# Fitting a minibinder to a Corynebacterium transcriptional regulator

The starting design is a 78-residue minibinder that lays its first strand alongside a strand of its target, a helix-turn-helix transcriptional regulator from Corynebacterium.

Target sequence: MHPIIIDEDTGRRLFNTQECAAHIGVSPRTWANYHANNRTPTPVATWGKSAPLWDAEEVKHWHNNRPGSPIKK

Starting binder: GSKKAFIFRFIPDDDGVLVEDAIEKLKRIIEKYQKEHGIYIKVEMKSDNVIDVIFDPPDDDDKVEEIYEEIVKVVEER

The predicted pose of the binder on its target:
Amino acid sequence: MHPIIIDEDTGRRLFNTQECAAHIGVSPRTWANYHANNRTPTPVATWGKSAPLWDAEEVKHWHNNRPGSPIKK
Amino acid sequence: GSKKAFIFRFIPDDDGVLVEDAIEKLKRIIEKYQKEHGIYIKVEMKSDNVIDVIFDPPDDDDKVEEIYEEIVKVVEER
Repeated sequence: MHPIIIDEDTGRRLFNTQECAAHIGVSPRTWANYHANNRTPTPVATWGKSAPLWDAEEVKHWHNNRPGSPIKK
Repeated sequence: GSKKAFIFRFIPDDDGVLVEDAIEKLKRIIEKYQKEHGIYIKVEMKSDNVIDVIFDPPDDDDKVEEIYEEIVKVVEER
């Protein structure tokens, strides 16, 4: 049983780095590299000192539309 | 304030293991942070198998990630 993160104000599900990486099938380090190179959606929140949080639906749409995605073909 | 609040929603997977022991461990974590740091953490039963843990951390954002990780460790531990 693993908790999901929800933005209390909007009711929208958020992904942390681990959840983003798991959704697209890469390591958390790979996701962090994508983020550092401006190749992810813009985070919508942060928690802790600097931990970014992404909107889950934006990550899903980004993944579905990224170049070379096998799902599109 | 424009401080952002978070909900951690616990939903059992196919194993259906929502155990009272995990709830007791959550209560101990909550009491610890309330006593030591004055942080209010609310637990709501949303349905038979769904628990929400609600943070309202206006001035101490660096504790939110720490508390999340401790809660996840405790709940995943048998």

Binder A5, I7 and R9 form backbone hydrogen bonds with target E8, I6 and I4, respectively, and binder K4 makes a salt bridge with target D7. The binder's F6 and F8, joined by V64, E65 and Y68 from its second helix, gather around target W47. Binder F10, V72 and V75 cover the target's N-terminal stretch, M1 to P3.

Every structure and effect described here is computed, and none has been confirmed by experiment.

## 1. A5G

Is it correct to say that the A5G mutant outperforms the starting design in predicted binding?

Yes, it does, and it becomes the best design so far. This binder loop position keeps its backbone hydrogen bond with target E8 but no longer packs against it. Glycine's flexibility may let the backbone settle more comfortably beside the target.

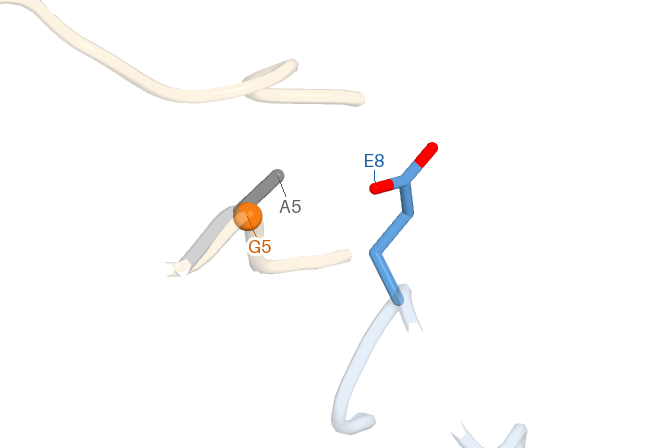
A5G beside target E8, with the old side chain in gray, the new residue in orange and the target in blue. Here and below, any dashes link polar atoms that lie close in one sampled model; the text counts only contacts that most of the models share.

## 2. P12A and E65D

Would you expect P12A with E65D to help the binder engage the target?

No, the pair should hinder engagement, and it is dropped. Binder loop residue 12 only grazes target M1 either way. In the second helix, E65 rests against target W47 and G48, whereas D65 just brushes W47. Aspartate's shorter reach is a plausible cause, though neither mutation is tested alone.

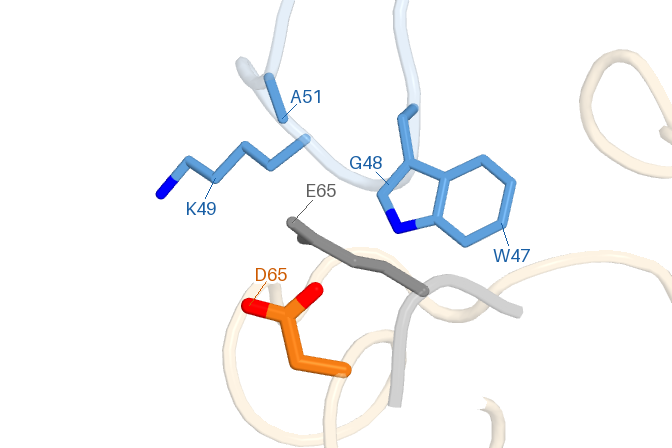
E65D with target W47, G48, K49 and A51.

## 3. V17I and D56K

Does predicted binding go up, go down or stay flat after V17I and D56K?

Down, by a long way, so neither is kept. Neither binder loop position has a steady target contact beforehand, and afterward K56 merely skims target E8. Elsewhere, binder E65 loses target W47 and G48, while binder D61 picks up target K49. The contacts of the mutated residues do not explain so large a fall.

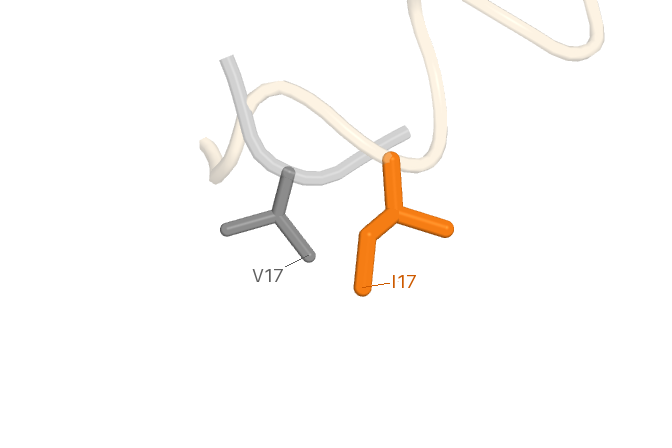
V17I, with the old binder laid onto the new pose and no target residue near enough to draw.

## 4. I7L and E65H

Is it fair to say that the I7L and E65H mutant beats the best design so far?

No, it is predicted to bind far less well and is set aside. On the binder's first strand, L7 keeps the backbone bond and packing with target I6 but loses target E8. Binder H65 gives up glutamate's contacts with target W47 and G48. Either loss could matter, as could leucine's weaker preference for strands.

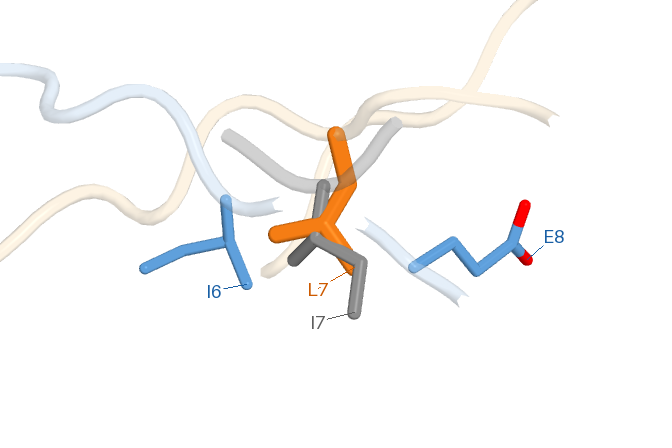
I7L with target I6 and E8.

## 5. F8L and E76D

Should F8L and E76D help the binder hold its target?

No, modelled engagement seems unaffected, and the A5G design stays. Binder strand residue 8 moves its packing from target W47 to P3 and I5, perhaps an even trade of hydrophobic contacts. In the second helix, E76 has no steady partner in the A5G design, and D76 only skirts target M1 and H2.

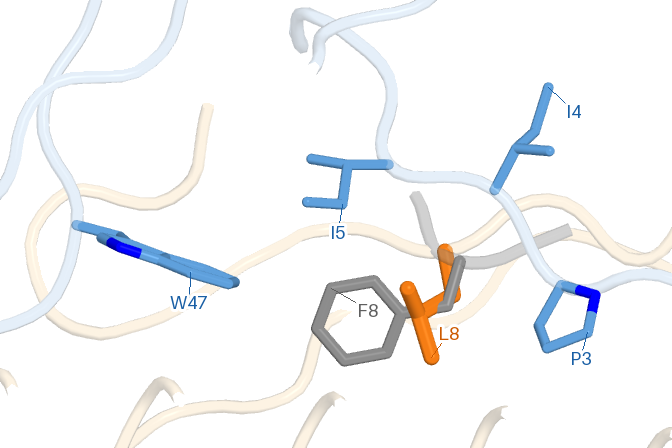
F8L with target P3, I4, I5 and W47.

## 6. I7R and A22G

Up, down or flat: where does computed binding go after I7R and A22G?

Sharply down, and both are discarded. Binder R7 retains isoleucine's contacts with target I6 and E8 and adds a salt bridge to E8. Binder residue 22 stays at the fringe of target M1. These contacts leave the drop unexplained, although glycine may destabilize the first helix, and arginine may support the strand less well.

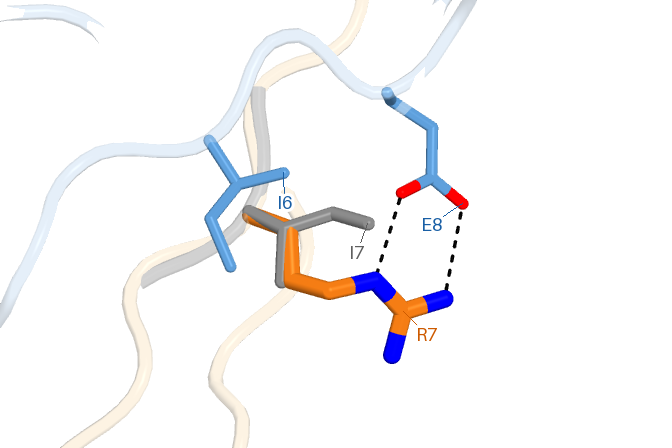
I7R with target I6 and E8.

## 7. K4L and E76Y

Does the mutant carrying K4L and E76Y outperform the best design so far?

No, its predicted binding is far worse, and it is rejected. Leucine cannot form the salt bridge that binder K4 makes from its loop to target D7, while binder E76 has no steady contact to lose. The mutant cannot be placed reliably on the target, so its new contacts are unknown.

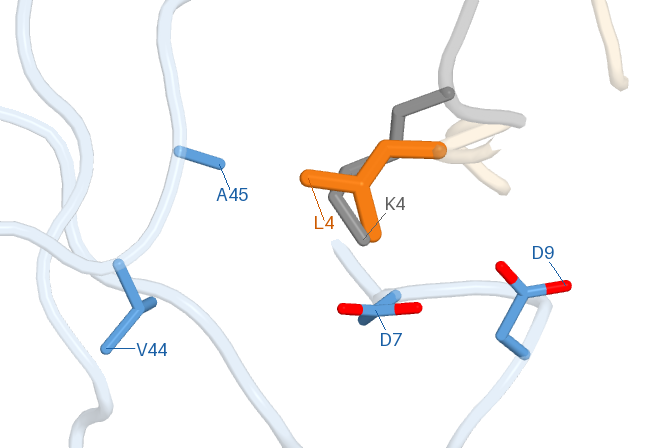
K4L with target D7, D9, V44 and A45.

## 8. K4N and E76T

Would you expect K4N and E76T to improve engagement?

No, they should weaken it, and neither carries forward. Binder N4 lies against target D9, giving up lysine's salt bridge to D7 and packing with A45. Binder T76 hardly reaches target M1, and binder E65 loses target W47 and G48. The missing positive charge beside an acidic patch is a likely contributor.

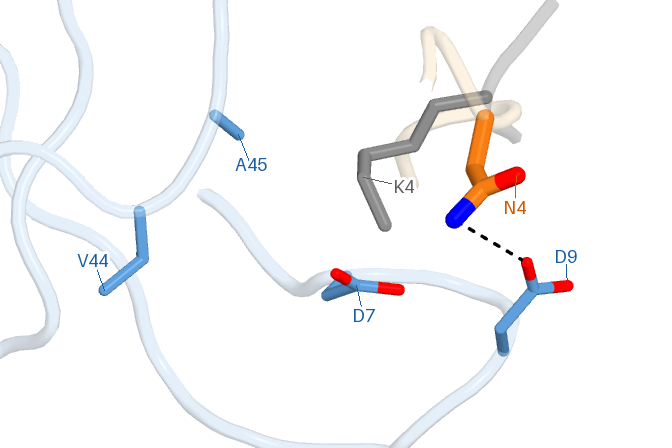
K4N with target D7, D9, V44 and A45.

## 9. Y40I and I67L

Is predicted binding higher, lower or level after Y40I and I67L?

About level, so the best design so far is unchanged. Binder residue 40, in a loop, and residue 67, in the second helix, make no steady target contact before or after, which may be why the swaps are tolerated. Binder L18 gains packing with target M1, to no evident benefit.

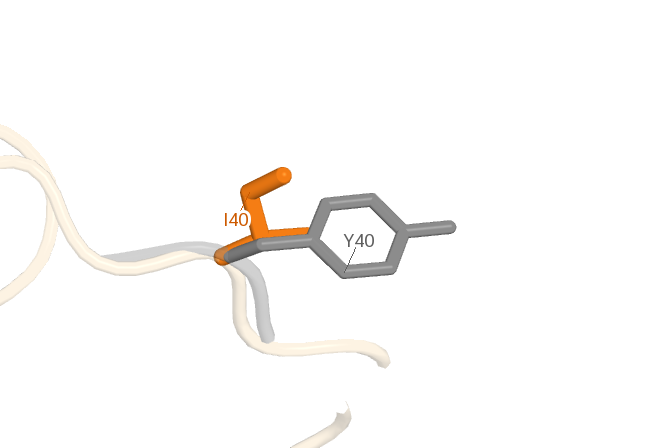
Y40I, with no target residue close enough to show.

## 10. K4L and D56N

Is it correct that K4L with D56N improves on the best design so far?

No, the pair falls far behind in predicted binding and is dropped. Binder loop residue D56 has no steady target partner, whereas K4L again removes the charge that pairs with target D7. No dependable pose emerges. Both K4L mutants share this result, which casts suspicion on that mutation without isolating it.

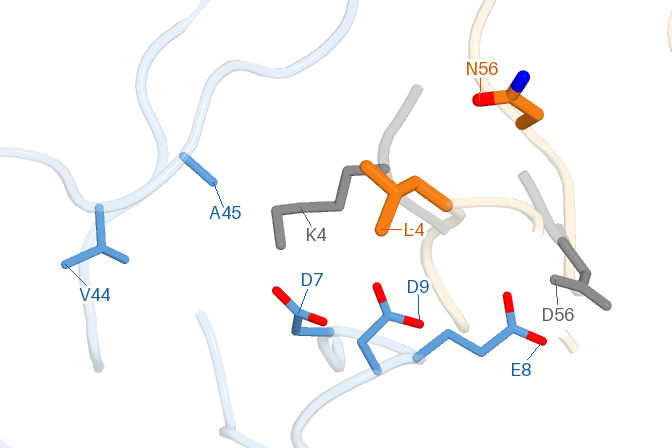
K4L and D56N with target D7, E8, D9, V44 and A45.

## 11. F6E and E76K

Are F6E and E76K likely to help the binder engage?

No, they should hinder it greatly, and neither is kept. Binder F6, on the first strand, sits against target L14, W47 and L53. Glutamate there touches target I5, W47 and L53 and hydrogen bonds to W47, but loses L14. Binder K4's salt bridge also disappears, while position 76 still has no steady contact. Placing a charge in this hydrophobic patch probably costs more than the hydrogen bond returns.

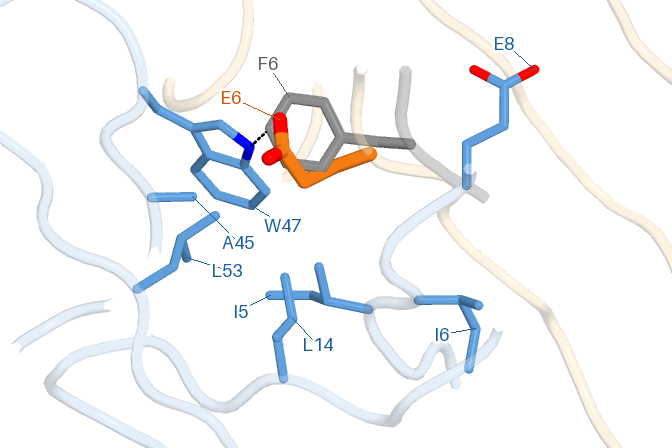
F6E with target residues including I5, L14, W47 and L53.

## 12. K4Y

Up, down or flat: what happens to modelled binding with K4Y alone?

It goes far down, so lysine stays. Binder Y4 finds no steady contact to replace the salt bridge with target D7 and the packing with A45. Binder D62 and E65 also lose target G48. This mutant isolates position 4, and together with the leucine and asparagine mutants it suggests that a positive charge matters here.

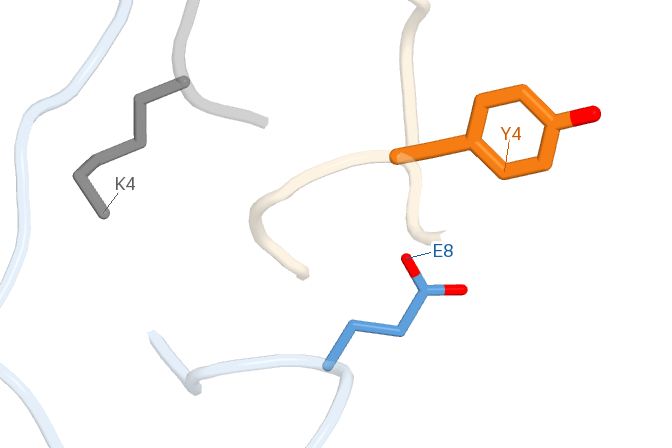
K4Y near target E8, with the old binder laid onto the new pose.

## 13. D61I

Can the D61I mutant be said to outperform the best design so far?

No, predicted binding is on par, and the mutation is not adopted. In the binder's second helix, I61 still packs against target W47 but loses the backbone hydrogen bond with G48. Binder L18 gains contact with target M1. The bond may be dispensable, or the changed packing may offset its loss.

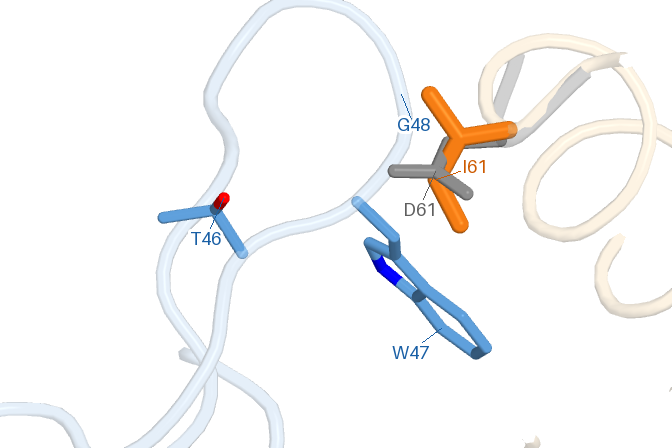
D61I with target T46, W47 and G48.

## 14. R9Q and F10W

Would you expect R9Q and F10W to strengthen engagement?

No, they should impair it severely, and both are set aside. On the binder's first strand, R9 pairs with target I4 through the backbone and packs against it, while F10 covers target M1 and P3. The mutant's placement is too uncertain to read contacts from. Tryptophan may be too bulky, but its effect cannot be separated from the loss of arginine.

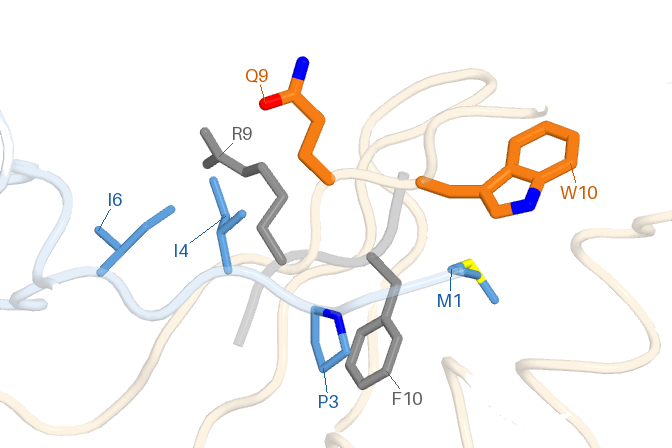
R9Q and F10W laid onto the earlier design's pose, with target M1, P3, I4 and I6.

## 15. I11V and E65M

Does computed binding rise, fall or hold after I11V and E65M?

It falls steeply, and the pair is dropped. Binder strand residue 11 only grazes target M1 in both forms. Binder M65 makes a glancing contact with target W47, where glutamate packs against both W47 and G48. Every replacement tried at position 65 loses that packing and fares worse, hinting that glutamate fits best, though each comes with another mutation.

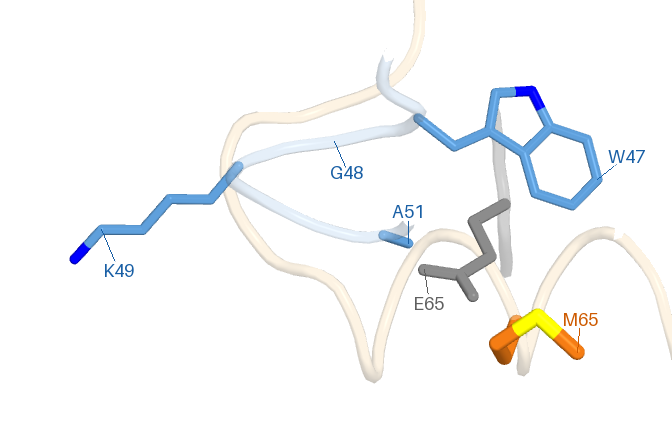
E65M with target W47, G48, K49 and A51.

## 16. F10I and R78Q

Is it fair to say that the F10I and R78Q mutant beats the best design so far?

Yes, it is predicted to bind better, and both mutations join A5G. Binder I10 keeps phenylalanine's contacts with target M1 and P3, while binder loop residue 78 has no steady contact either way. Binder F8 gains target I5, binder I71 gains target P3, and a hydrogen bond to the target's M1 backbone passes from binder D13 to D15. The smaller, strand-favoring isoleucine may let its neighbors close in, though R78Q could contribute.

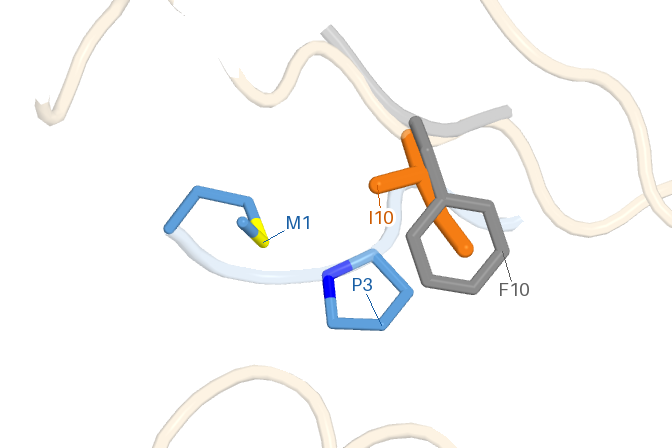
F10I with target M1 and P3.

## 17. K46I and V75I

Up, down or flat: where is predicted binding after K46I and V75I?

Up, and both mutations are carried forward. In the binder's second helix, I75 meets target M1 and P3 as valine does, with a little more hydrophobic surface. Residue 46, on the binder's second strand, has no steady target contact before or after. Binder I11 gains a backbone hydrogen bond with target H2 and packs against H2 and I4. This longer strand pairing may outweigh binder E65 and E76 losing target G48 and H2, respectively, but neither mutation can be credited alone.

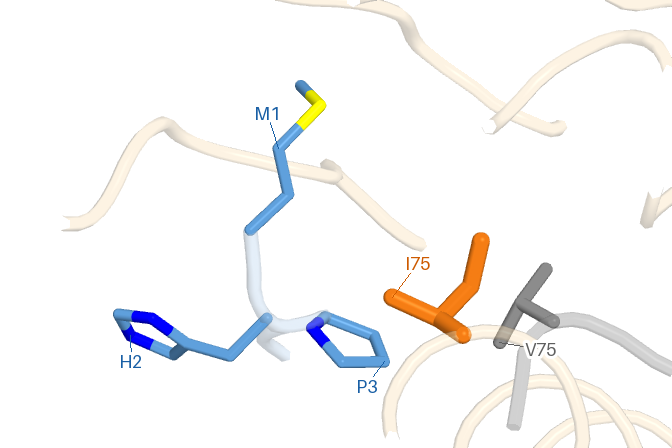
V75I with target M1, H2 and P3.

## What does this target want from a binder?

The best design overall carries A5G, F10I, K46I, V75I and R78Q. It is predicted to bind far better than the start, and its interface is modelled with confidence.

Final binder: GSKKGFIFRIIPDDDGVLVEDAIEKLKRIIEKYQKEHGIYIKVEMISDNVIDVIFDPPDDDDKVEEIYEEIVKVIEEQ

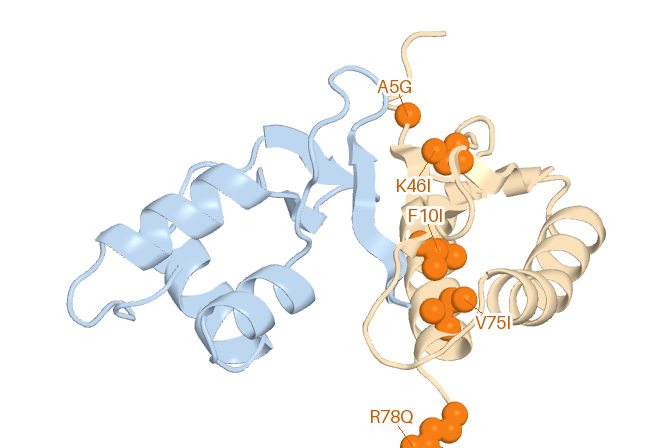
The final complex, with the target pale blue, the binder pale orange and side chains that differ from the start as orange spheres.

The predictions favor a binder that pairs along the target's N-terminal strand, with backbone bonds from binder G5, I7, R9 and I11 to target E8, I6, I4 and H2. At one end, they favor lysine at binder position 4, which bridges to target D7 and D9 in the final design, followed by glycine, the only improvement tested alone.

In the middle, they favor hydrophobic cover for target W47 and its neighbors from binder F6, F8, V64 and Y68, with E65 alongside. Leucine appears tolerable at position 8. At the other end, target M1 and P3 seem to suit branched aliphatic side chains such as binder I10, I71, V72 and I75, while binder D13 and D15 hydrogen bond to the target's backbone.

The predictions argue most clearly against replacing binder K4 with an uncharged residue. Less certainly, because the mutations come in pairs, they discourage a negative charge at position 6, extra bulk at 10, and replacing I7 or E65. A new salt bridge or hydrogen bond is not enough to ensure better predicted binding.